# Side-chain changes in a minibinder against a RAQPRD family protein

The starting design is a 70-residue minibinder with three helices, modelled against an integrative conjugative element protein of the RAQPRD family from Betaproteobacteria. All structures and binding effects described here are computed, not measured.

Target sequence: MNTSVSMLPSPSPLQATPGTRVRRSWVLAVLYVALSATNAQAGDADTERENLARIASEIERVQVMVSEAAQTAPTGERVKFRYDWLLRDLGQLREGITSHVDAPRQPRPVPPLRGDYRQ

Starting binder: SFRRRRLRRRAKERIIELVRLMYPNASDEEVERMADEGTDDGFEEFGADGNFKLIEIFIRLVKIAILLLA

Here is the predicted structure of the unmutated complex.
């Protein structure tokens, strides 16, 4: 009888333990730090712009891979991996890079990336 | 399986590159320990379901981090 059927936020307060592991993945945390440091490139402006454009293209390629993986994801375990969270983080990363290329004199703070993609 | 083991080795090699960029003065033992930890964490986050597509995505994310820090 609970709202716990479809609304795990209310039915799974007991799942609060899984939520306490948000800081586990240092590799994803490094992606967050790297994004925060993208404004440190002070070299030749044309080379920096070309490198950042190349990185943005790599990010877009990964976004396509994530979308394709989401299409083929096992339906019985959708709760385990949140493709939408990863796509959002990749989009924010790409936006920060392209914004830096377009306006190099004004660093923009990037919203905190989630860094973990499993519930 | 051979594919998972090969992917783990490839991921660890990339993560070693990343650790060396972040900590250029770290000892080989420390680099190895951090790389094993990072590889295990990434495989747990991305590869828990045996989904090799997600593992490939993880490896590419490490490559992107290397490019951003290099």
């Amino acid at each position: 009888m609970n709202t716990s059927v479809s609304m795990l936020p209310s039915p799974s307060p007991l799942q609060a333990t899984p939520g306490t592991r948000v800081r586990r993945s240092w590799v994803l945390a490094v992606l967050y730090v790297a994004l925060s440091a993208t404004n440190a490139q002070a070299g030749d402006a044309d080379t920096e712009r070309e490198n950042l454009a190349r990185i943005a293209s790599e990010i877009e390629r990964v976004q396509v891979m994530v979308s394709e993986a989401a299409q083929t994801a096992p339906t019985g375990e959708r709760v385990k991996f949140r493709y939408d969270w990863l796509l959002r983080d990749l989009g924010q990363l790409r936006e920060g890079i392209t914004s830096h290329v377009d306006a190099p004199r004004q660093p923009r703070p990037v919203p905190p990336l989630r860094g973990d993609y499993r519930q | 399986s051979f594919r998972r083991r090969r992917l783990r080795r490839r991921a660890k090699e990339r993560i070693i590159e990343l650790v060396r960029l972040m900590y250029p003065n770290a000892s080989d033992e420390e680099v190895e320990r951090m790389a094993d930890e990072g590889t295990d964490d990434g495989f747990e986050e991305f590869g828990a379901d045996g989904n090799f597509k997600l593992i490939e995505i993880f490896i590419r994310l490490v490559k992107i981090a290397i490019l951003l820090l290099a």

The binder's first helix lays Ile15, Leu18, Val19 and Met22 against a patch formed by target Trp26 and Val30. From the second helix, Phe46 meets target Phe81, while Glu45 hydrogen-bonds to the backbone of target Tyr117 and Arg118. In the following loop, Asp49 lies near target Glu77 and Arg118. The third helix presents a largely nonpolar face to target helices, touching Val27, Leu31, Ala34, Ile55 and Met65 there, among others.

Every mutation is in the binder. Each mutant is made from, and compared with, the running best, which at first is the starting design.

## Phe46→Tyr

Is the Phe46→Tyr mutant worse at binding the target than the running best?

Prediction: No, it is expected to be better. Tyrosine keeps the ring contact with target Phe81, adds one with target Tyr117 and hydrogen-bonds to target Ser25. Binder Leu61 and Leu68 also pick up contacts with target Leu28 and Leu31, respectively. A ring tipped with a hydroxyl plausibly suits this mixture of aromatic and polar neighbours. Tyr46 is carried forward.

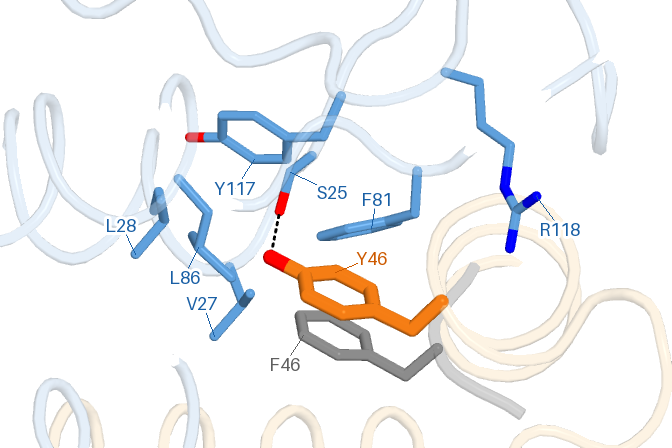
Phe46→Tyr, with the old side chain gray, the new one orange and target residues, including Ser25, Phe81 and Tyr117, blue. In every panel, a dashed line is a polar contact in that particular model; some don't hold up in repeat predictions, and the text doesn't count them.

## Phe58→Trp

Is binding gained or reduced with Phe58→Trp?

Prediction: Reduced, by a wide computed margin. Phe58, in the third helix, rests on target Trp26 and Val27. With tryptophan, the binder cannot be placed reliably, so its new contacts are unknown. The larger ring may be hard to accommodate in this particular design. Phe58 stays.

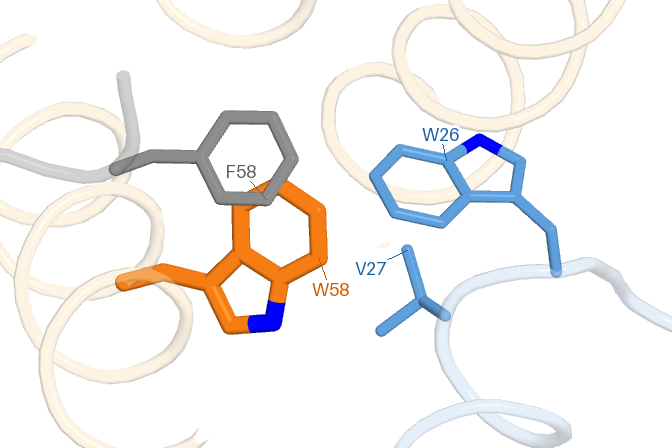
Phe58→Trp beside target Trp26 and Val27.

## Leu61→Tyr

Does Leu61→Tyr leave the binder's affinity intact?

Prediction: No, modelled affinity drops sharply. Leu61 reaches from the third helix to target Val27, Leu28 and Val62, all aliphatic. The mutant has no dependable bound structure, but a rigid ring with a polar tip probably fits this greasy spot poorly. Leu61 is retained.

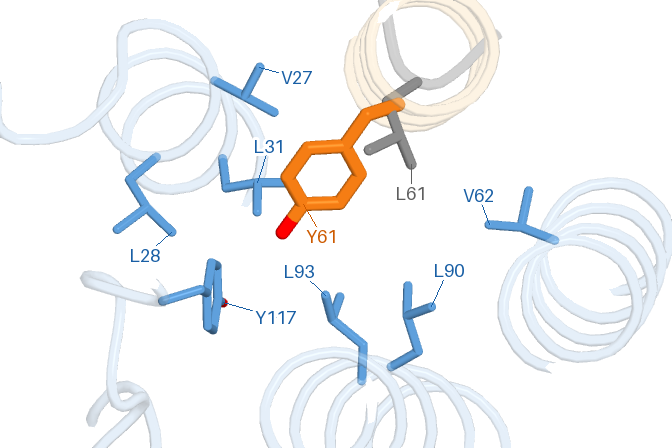
Leu61→Tyr among target Val27, Leu28, Leu31 and Val62.

## Tyr46→Leu

Does the Tyr46→Leu mutant bind worse than the running best?

Prediction: Yes, it is expected to be far worse. Leucine still touches target Phe81 but gives up the hydrogen bond to target Ser25 and the contact with target Tyr117. Elsewhere, binder Leu18 leaves target Trp26, and binder Asn51 loses its hydrogen bond to target Tyr83. Being hydrophobic is apparently not enough here, and the reach of a flat ring may matter. Tyr46 stays.

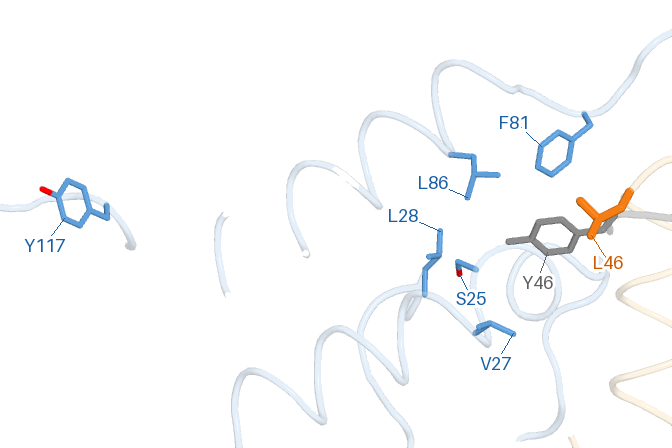
Tyr46→Leu with target Ser25, Phe81 and Tyr117.

## Val62→Arg

Is binding gained or reduced with Val62→Arg?

Prediction: Greatly reduced in the model. Binder Val62, in the third helix, only grazes target Trp26 and Val27, yet arginine leaves the complex without a convincing arrangement. Losing so light a contact hardly explains this; more likely, a long charged side chain is unwelcome beside nonpolar ones. The valine is kept.

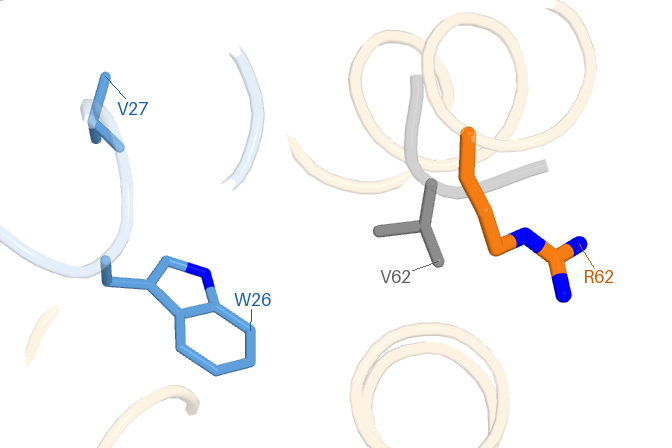
Binder Val62→Arg near target Trp26 and Val27.

## Leu61→Val

Does Leu61→Val leave affinity intact?

Prediction: No, computed affinity falls steeply, and the binder's position becomes uncertain. Valine is shorter than leucine and less favorable in a helix, so it may fail to reach target Val27, Leu28 and Val62. Together with the tyrosine result, this suggests a site that is selective for size and shape. Leu61 remains.

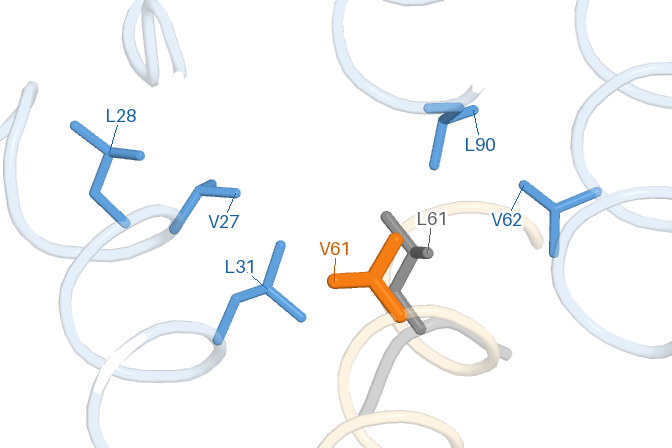
Leu61→Val facing target Val27, Leu28 and Val62.

## Tyr46→Trp and Ile57→Glu

Is the mutant with Tyr46→Trp and Ile57→Glu worse at binding than the running best?

Prediction: Yes, it is modelled as much worse, with no trustworthy placement. Tryptophan adds bulk by target Phe81 and removes the hydroxyl near target Ser25. Glutamate puts a charge where Ile57, in the third helix, lies against target Met65 and Val66. Either could be costly, and their effects cannot be separated. Neither is kept.

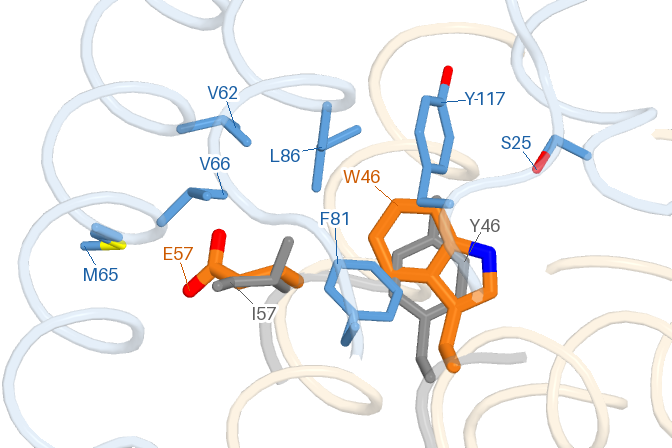
Tyr46→Trp and Ile57→Glu with target Ser25, Met65, Val66 and Phe81.

## Leu69→His

Is binding gained or reduced with Leu69→His?

Prediction: Computed binding is strongly reduced. Leu69, near the end of the third helix, sits against target Ala34, whereas histidine merely brushes target Ala34 and Ala37. Alanine's methyl group offers a polar ring no hydrogen bond, so poorer packing is a reasonable explanation, though the visible change is small for such a loss. Leu69 stays.

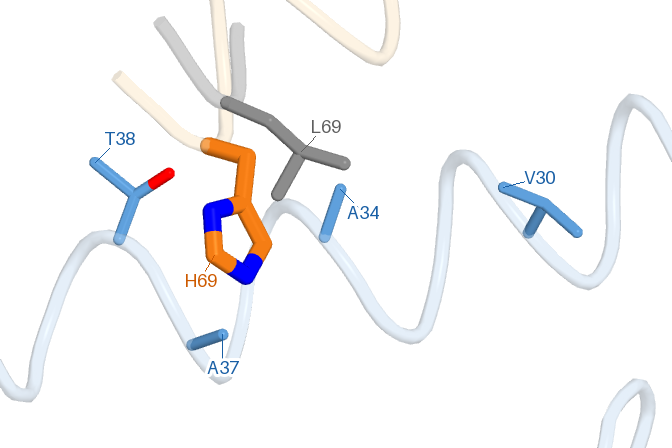
Leu69→His near target Ala34 and Ala37.

## Ile64→Trp and Ala65→Tyr

Do Ile64→Trp and Ala65→Tyr together leave affinity intact?

Prediction: No, expected affinity drops heavily. In the third helix, Ile64 fits against target Leu31, Glu58 and Ile59, and Ala65 shares target Leu31. No credible complex emerges with both enlarged. The rings probably crowd closely packed helices, although one alone might be responsible. Both mutations are discarded.

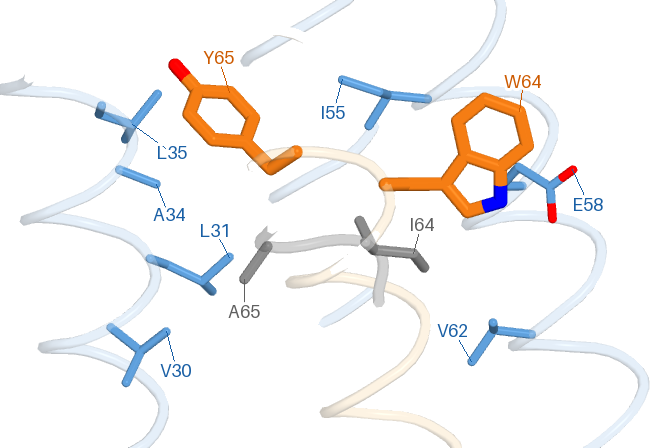
Ile64→Trp and Ala65→Tyr with target Leu31, Ala34, Ile55 and Glu58.

## Ile15→Val

Is the Ile15→Val mutant worse at binding than the running best?

Prediction: No, it is computed to be better. This first-helix position touches target Trp26 both before and after. Valine keeps a branched, nonpolar surface against the indole ring with one carbon fewer, but the contacts do not explain the gain. Val15 joins Tyr46 in the running best.

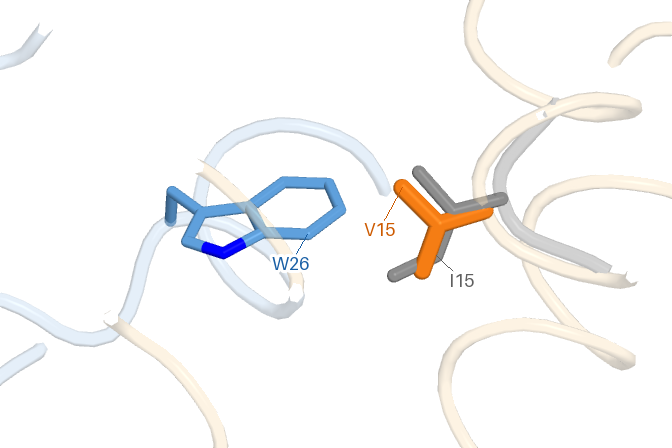
Ile15→Val against target Trp26.

## Leu18→Ile and Ala65→Glu

Is binding gained or reduced with Leu18→Ile and Ala65→Glu?

Prediction: Modelled binding is much reduced. Leu18 touches target Trp26 and Val30, while isoleucine keeps only the former. Binder position 65 trades target Leu31 for Val30, bringing a carboxylate to a nonpolar surface. Farther away, hydrogen bonds to target Ser25, Trp26 and Arg118 disappear, and binder Glu45 approaches the similarly charged target Asp116. The new charge may shift the whole binder, but neither mutation is tested alone, and neither is kept.

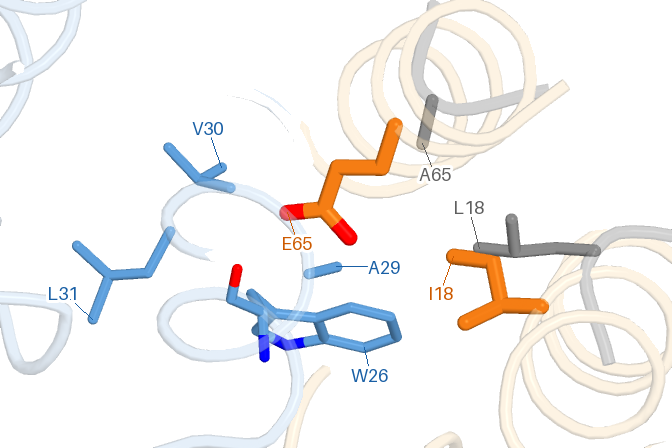
Leu18→Ile and Ala65→Glu with target Trp26, Val30 and Leu31.

## Gly38→Arg and Asp49→Asn

Do Gly38→Arg and Asp49→Asn leave affinity as it is?

Prediction: No, computed affinity actually increases. In the second helix, Arg38 preserves glycine's backbone hydrogen bond to target Trp26 and adds packing against that residue. In the loop, Asp49 forms a salt bridge with target Arg118 but lies near the negative target Glu77. Neutral Asn49 instead hydrogen-bonds to that glutamate and to the backbone of target Val79, nestling against both, while binder Glu44 takes up a salt bridge with target Arg118.

Relief of repulsion and extra packing could both contribute, so the credit belongs to the pair. Both are carried forward.

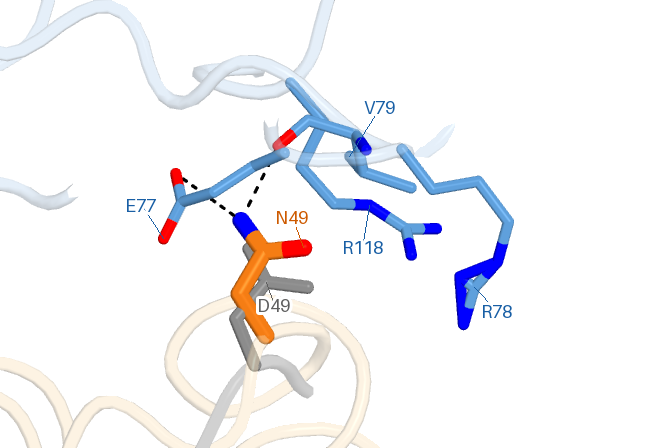
Asp49→Asn with target Glu77, Val79 and Arg118.

## Glu44→Asp and Asn49→Gly

Is the mutant with Glu44→Asp and Asn49→Gly a worse binder than the running best?

Prediction: Yes, it is expected to be far worse, and how it would sit is unclear. Glu44, in the second helix, forms salt bridges with target Arg23 and Arg118, which the shorter aspartate may struggle to span. Glycine removes the amide that engages target Glu77 and Val79 and may loosen the binder's loop. The loss cannot be assigned to either alone, and both are dropped.

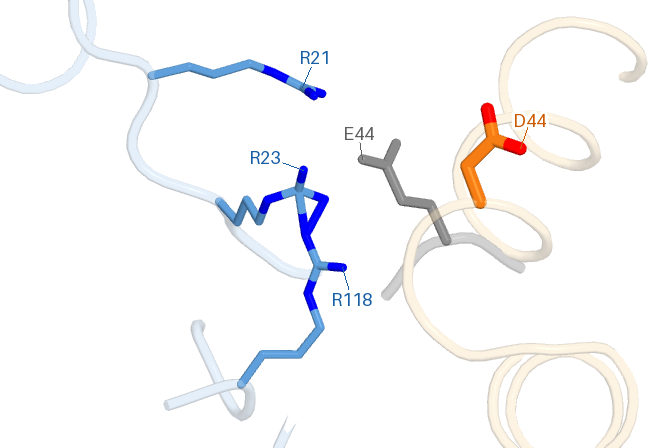
Glu44→Asp, laid onto the earlier design's pose, with target Arg21, Arg23 and Arg118.

## Phe58→Tyr

Is binding gained or reduced with Phe58→Tyr?

Prediction: Reduced, and the modelled loss is large. Tyrosine maintains the contacts with target Trp26 and Val27 and even hydrogen-bonds to the former. Meanwhile, binder Val62 shifts from target Trp26 to Val27, and binder Asn49 loses its packing against target Val79. These small changes do not readily explain the loss, but they show that an added hydrogen bond guarantees nothing. Phe58 stays.

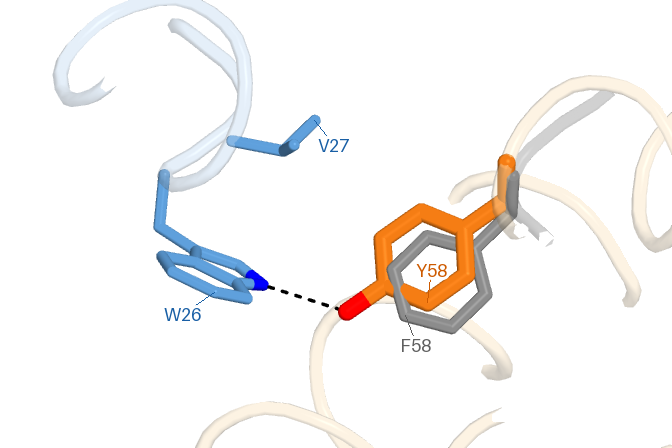
Phe58→Tyr beside target Trp26 and Val27.

## Val15→Asn and Arg38→Gly

Does affinity remain intact with Val15→Asn and Arg38→Gly?

Prediction: No, expected affinity falls a long way, and no reliable bound arrangement is found. Both positions help cover target Trp26; one becomes polar and the other loses its side chain. Earlier running bests tolerate Gly38, which casts suspicion on Asn15 without isolating it. Val15 and Arg38 remain.

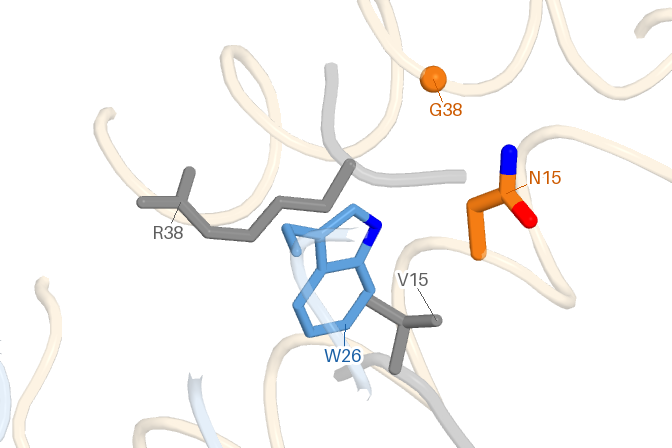
Val15→Asn and Arg38→Gly, laid onto the earlier design's pose, around target Trp26.

## Tyr46→Phe and Ala48→Glu

Is the mutant with Tyr46→Phe and Ala48→Glu worse at binding than the running best?

Prediction: No, it is computed to be about equivalent. Phenylalanine holds on to target Phe81 but loses the hydrogen bond to target Ser25. Loop position 48 stays peripheral, skimming target Arg78 and Arg118 before and target Val79 after. Binder Glu44 also loses its salt bridge to target Arg118.

Either the hydroxyl matters less in this design or Glu48 compensates. Given the leucine result, the ring seems the more important feature. Neither mutation is adopted.

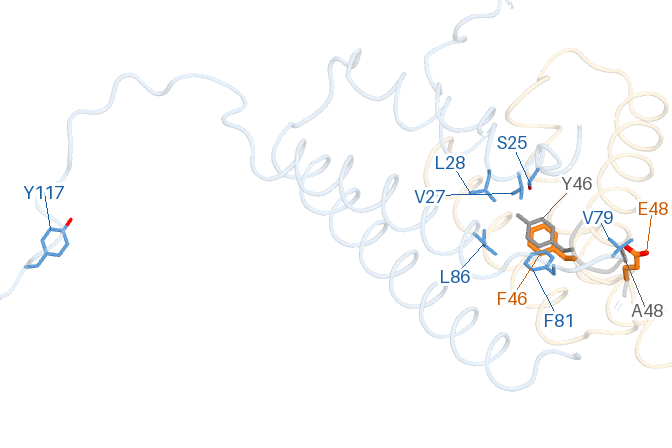
Tyr46→Phe and Ala48→Glu with target Ser25, Val79 and Phe81.

## Phe58→Trp

Is binding gained or reduced when Phe58→Trp is made in the present running best?

Prediction: Neither; modelled binding is essentially unchanged. Like phenylalanine, tryptophan rests on target Trp26 and Val27. A salt bridge forms between binder Asp41 and target Arg23, while one between binder Arg60 and target Glu58 is lost.

The same mutation fares far worse before Val15, Arg38 and Asn49 are present. Its effect therefore appears to depend on the surrounding sequence, though the contacts do not show why. Phe58 is retained.

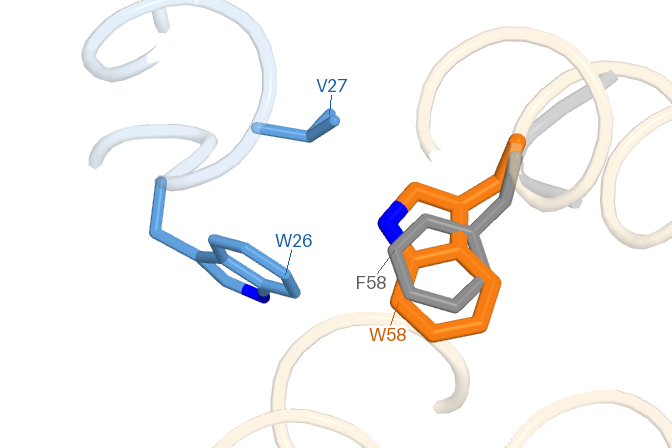
Phe58→Trp with target Trp26 and Val27.

## Leu68→Tyr

Does Leu68→Tyr leave the binder's affinity intact?

Prediction: No, computed affinity drops severely. Leu68, in the third helix, tucks among target Leu31, Ala34, Leu35 and Ile55. The mutant yields no well-defined complex, and tyrosine is probably too long and too polar for this aliphatic pocket. Leu68 stays.

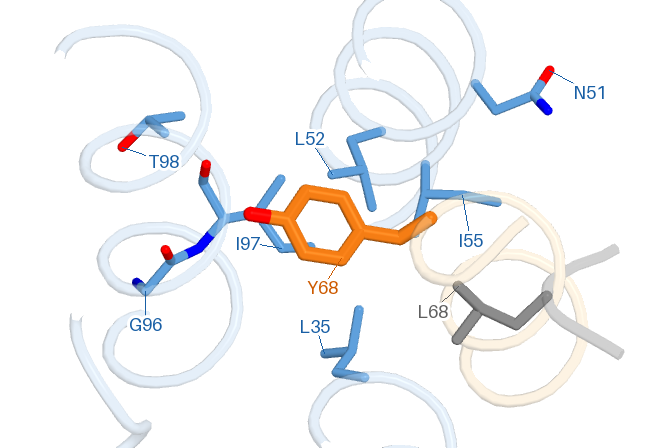
Leu68→Tyr, laid onto the earlier design's pose, near target Leu35, Leu52 and Ile55.

## The resulting design

The overall best carries Ile15→Val, Gly38→Arg, Phe46→Tyr and Asp49→Asn. It is predicted to bind far better than the starting design, and its interface is modelled with confidence.

Final binder: SFRRRRLRRRAKERVIELVRLMYPNASDEEVERMADERTDDGFEEYGANGNFKLIEIFIRLVKIAILLLA

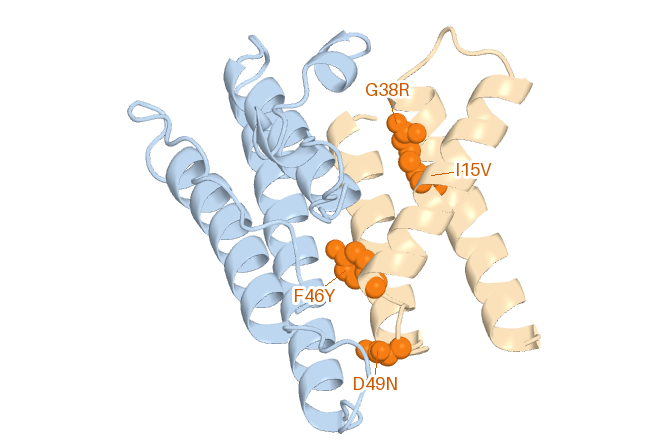
The final complex, with the target pale blue, the binder pale orange and the side chains that differ from the start as orange spheres.

## What this target wants from a binder

The predictions favor a closely fitted aliphatic face on the binder's third helix: Ile57, Leu61, Ile64, a small Ala65, Leu68 and Leu69, with Val62 at its edge. Single mutations argue against tyrosine at 61 or 68, valine at 61, arginine at 62 and histidine at 69. The case against charge at 57 and 65, or bulk at 64 and 65, rests only on paired mutations.

Around target Trp26, they favor packing from binder Val15, Leu18, Arg38 and Phe58. At position 58, tyrosine is disfavored and tryptophan is tolerated in only one of two backgrounds. Binder position 46 does best with a six-membered aromatic ring against target Phe81, preferably tyrosine, which also reaches target Ser25.

At the polar edge, the favored design places a neutral amide, Asn49, beside target Glu77 and Val79, and the acidic Glu44 between target Arg23 and Arg118. These preferences also come from paired mutations, and they suggest avoiding a negative charge at position 49 while keeping enough side-chain length to reach the target's polar partners.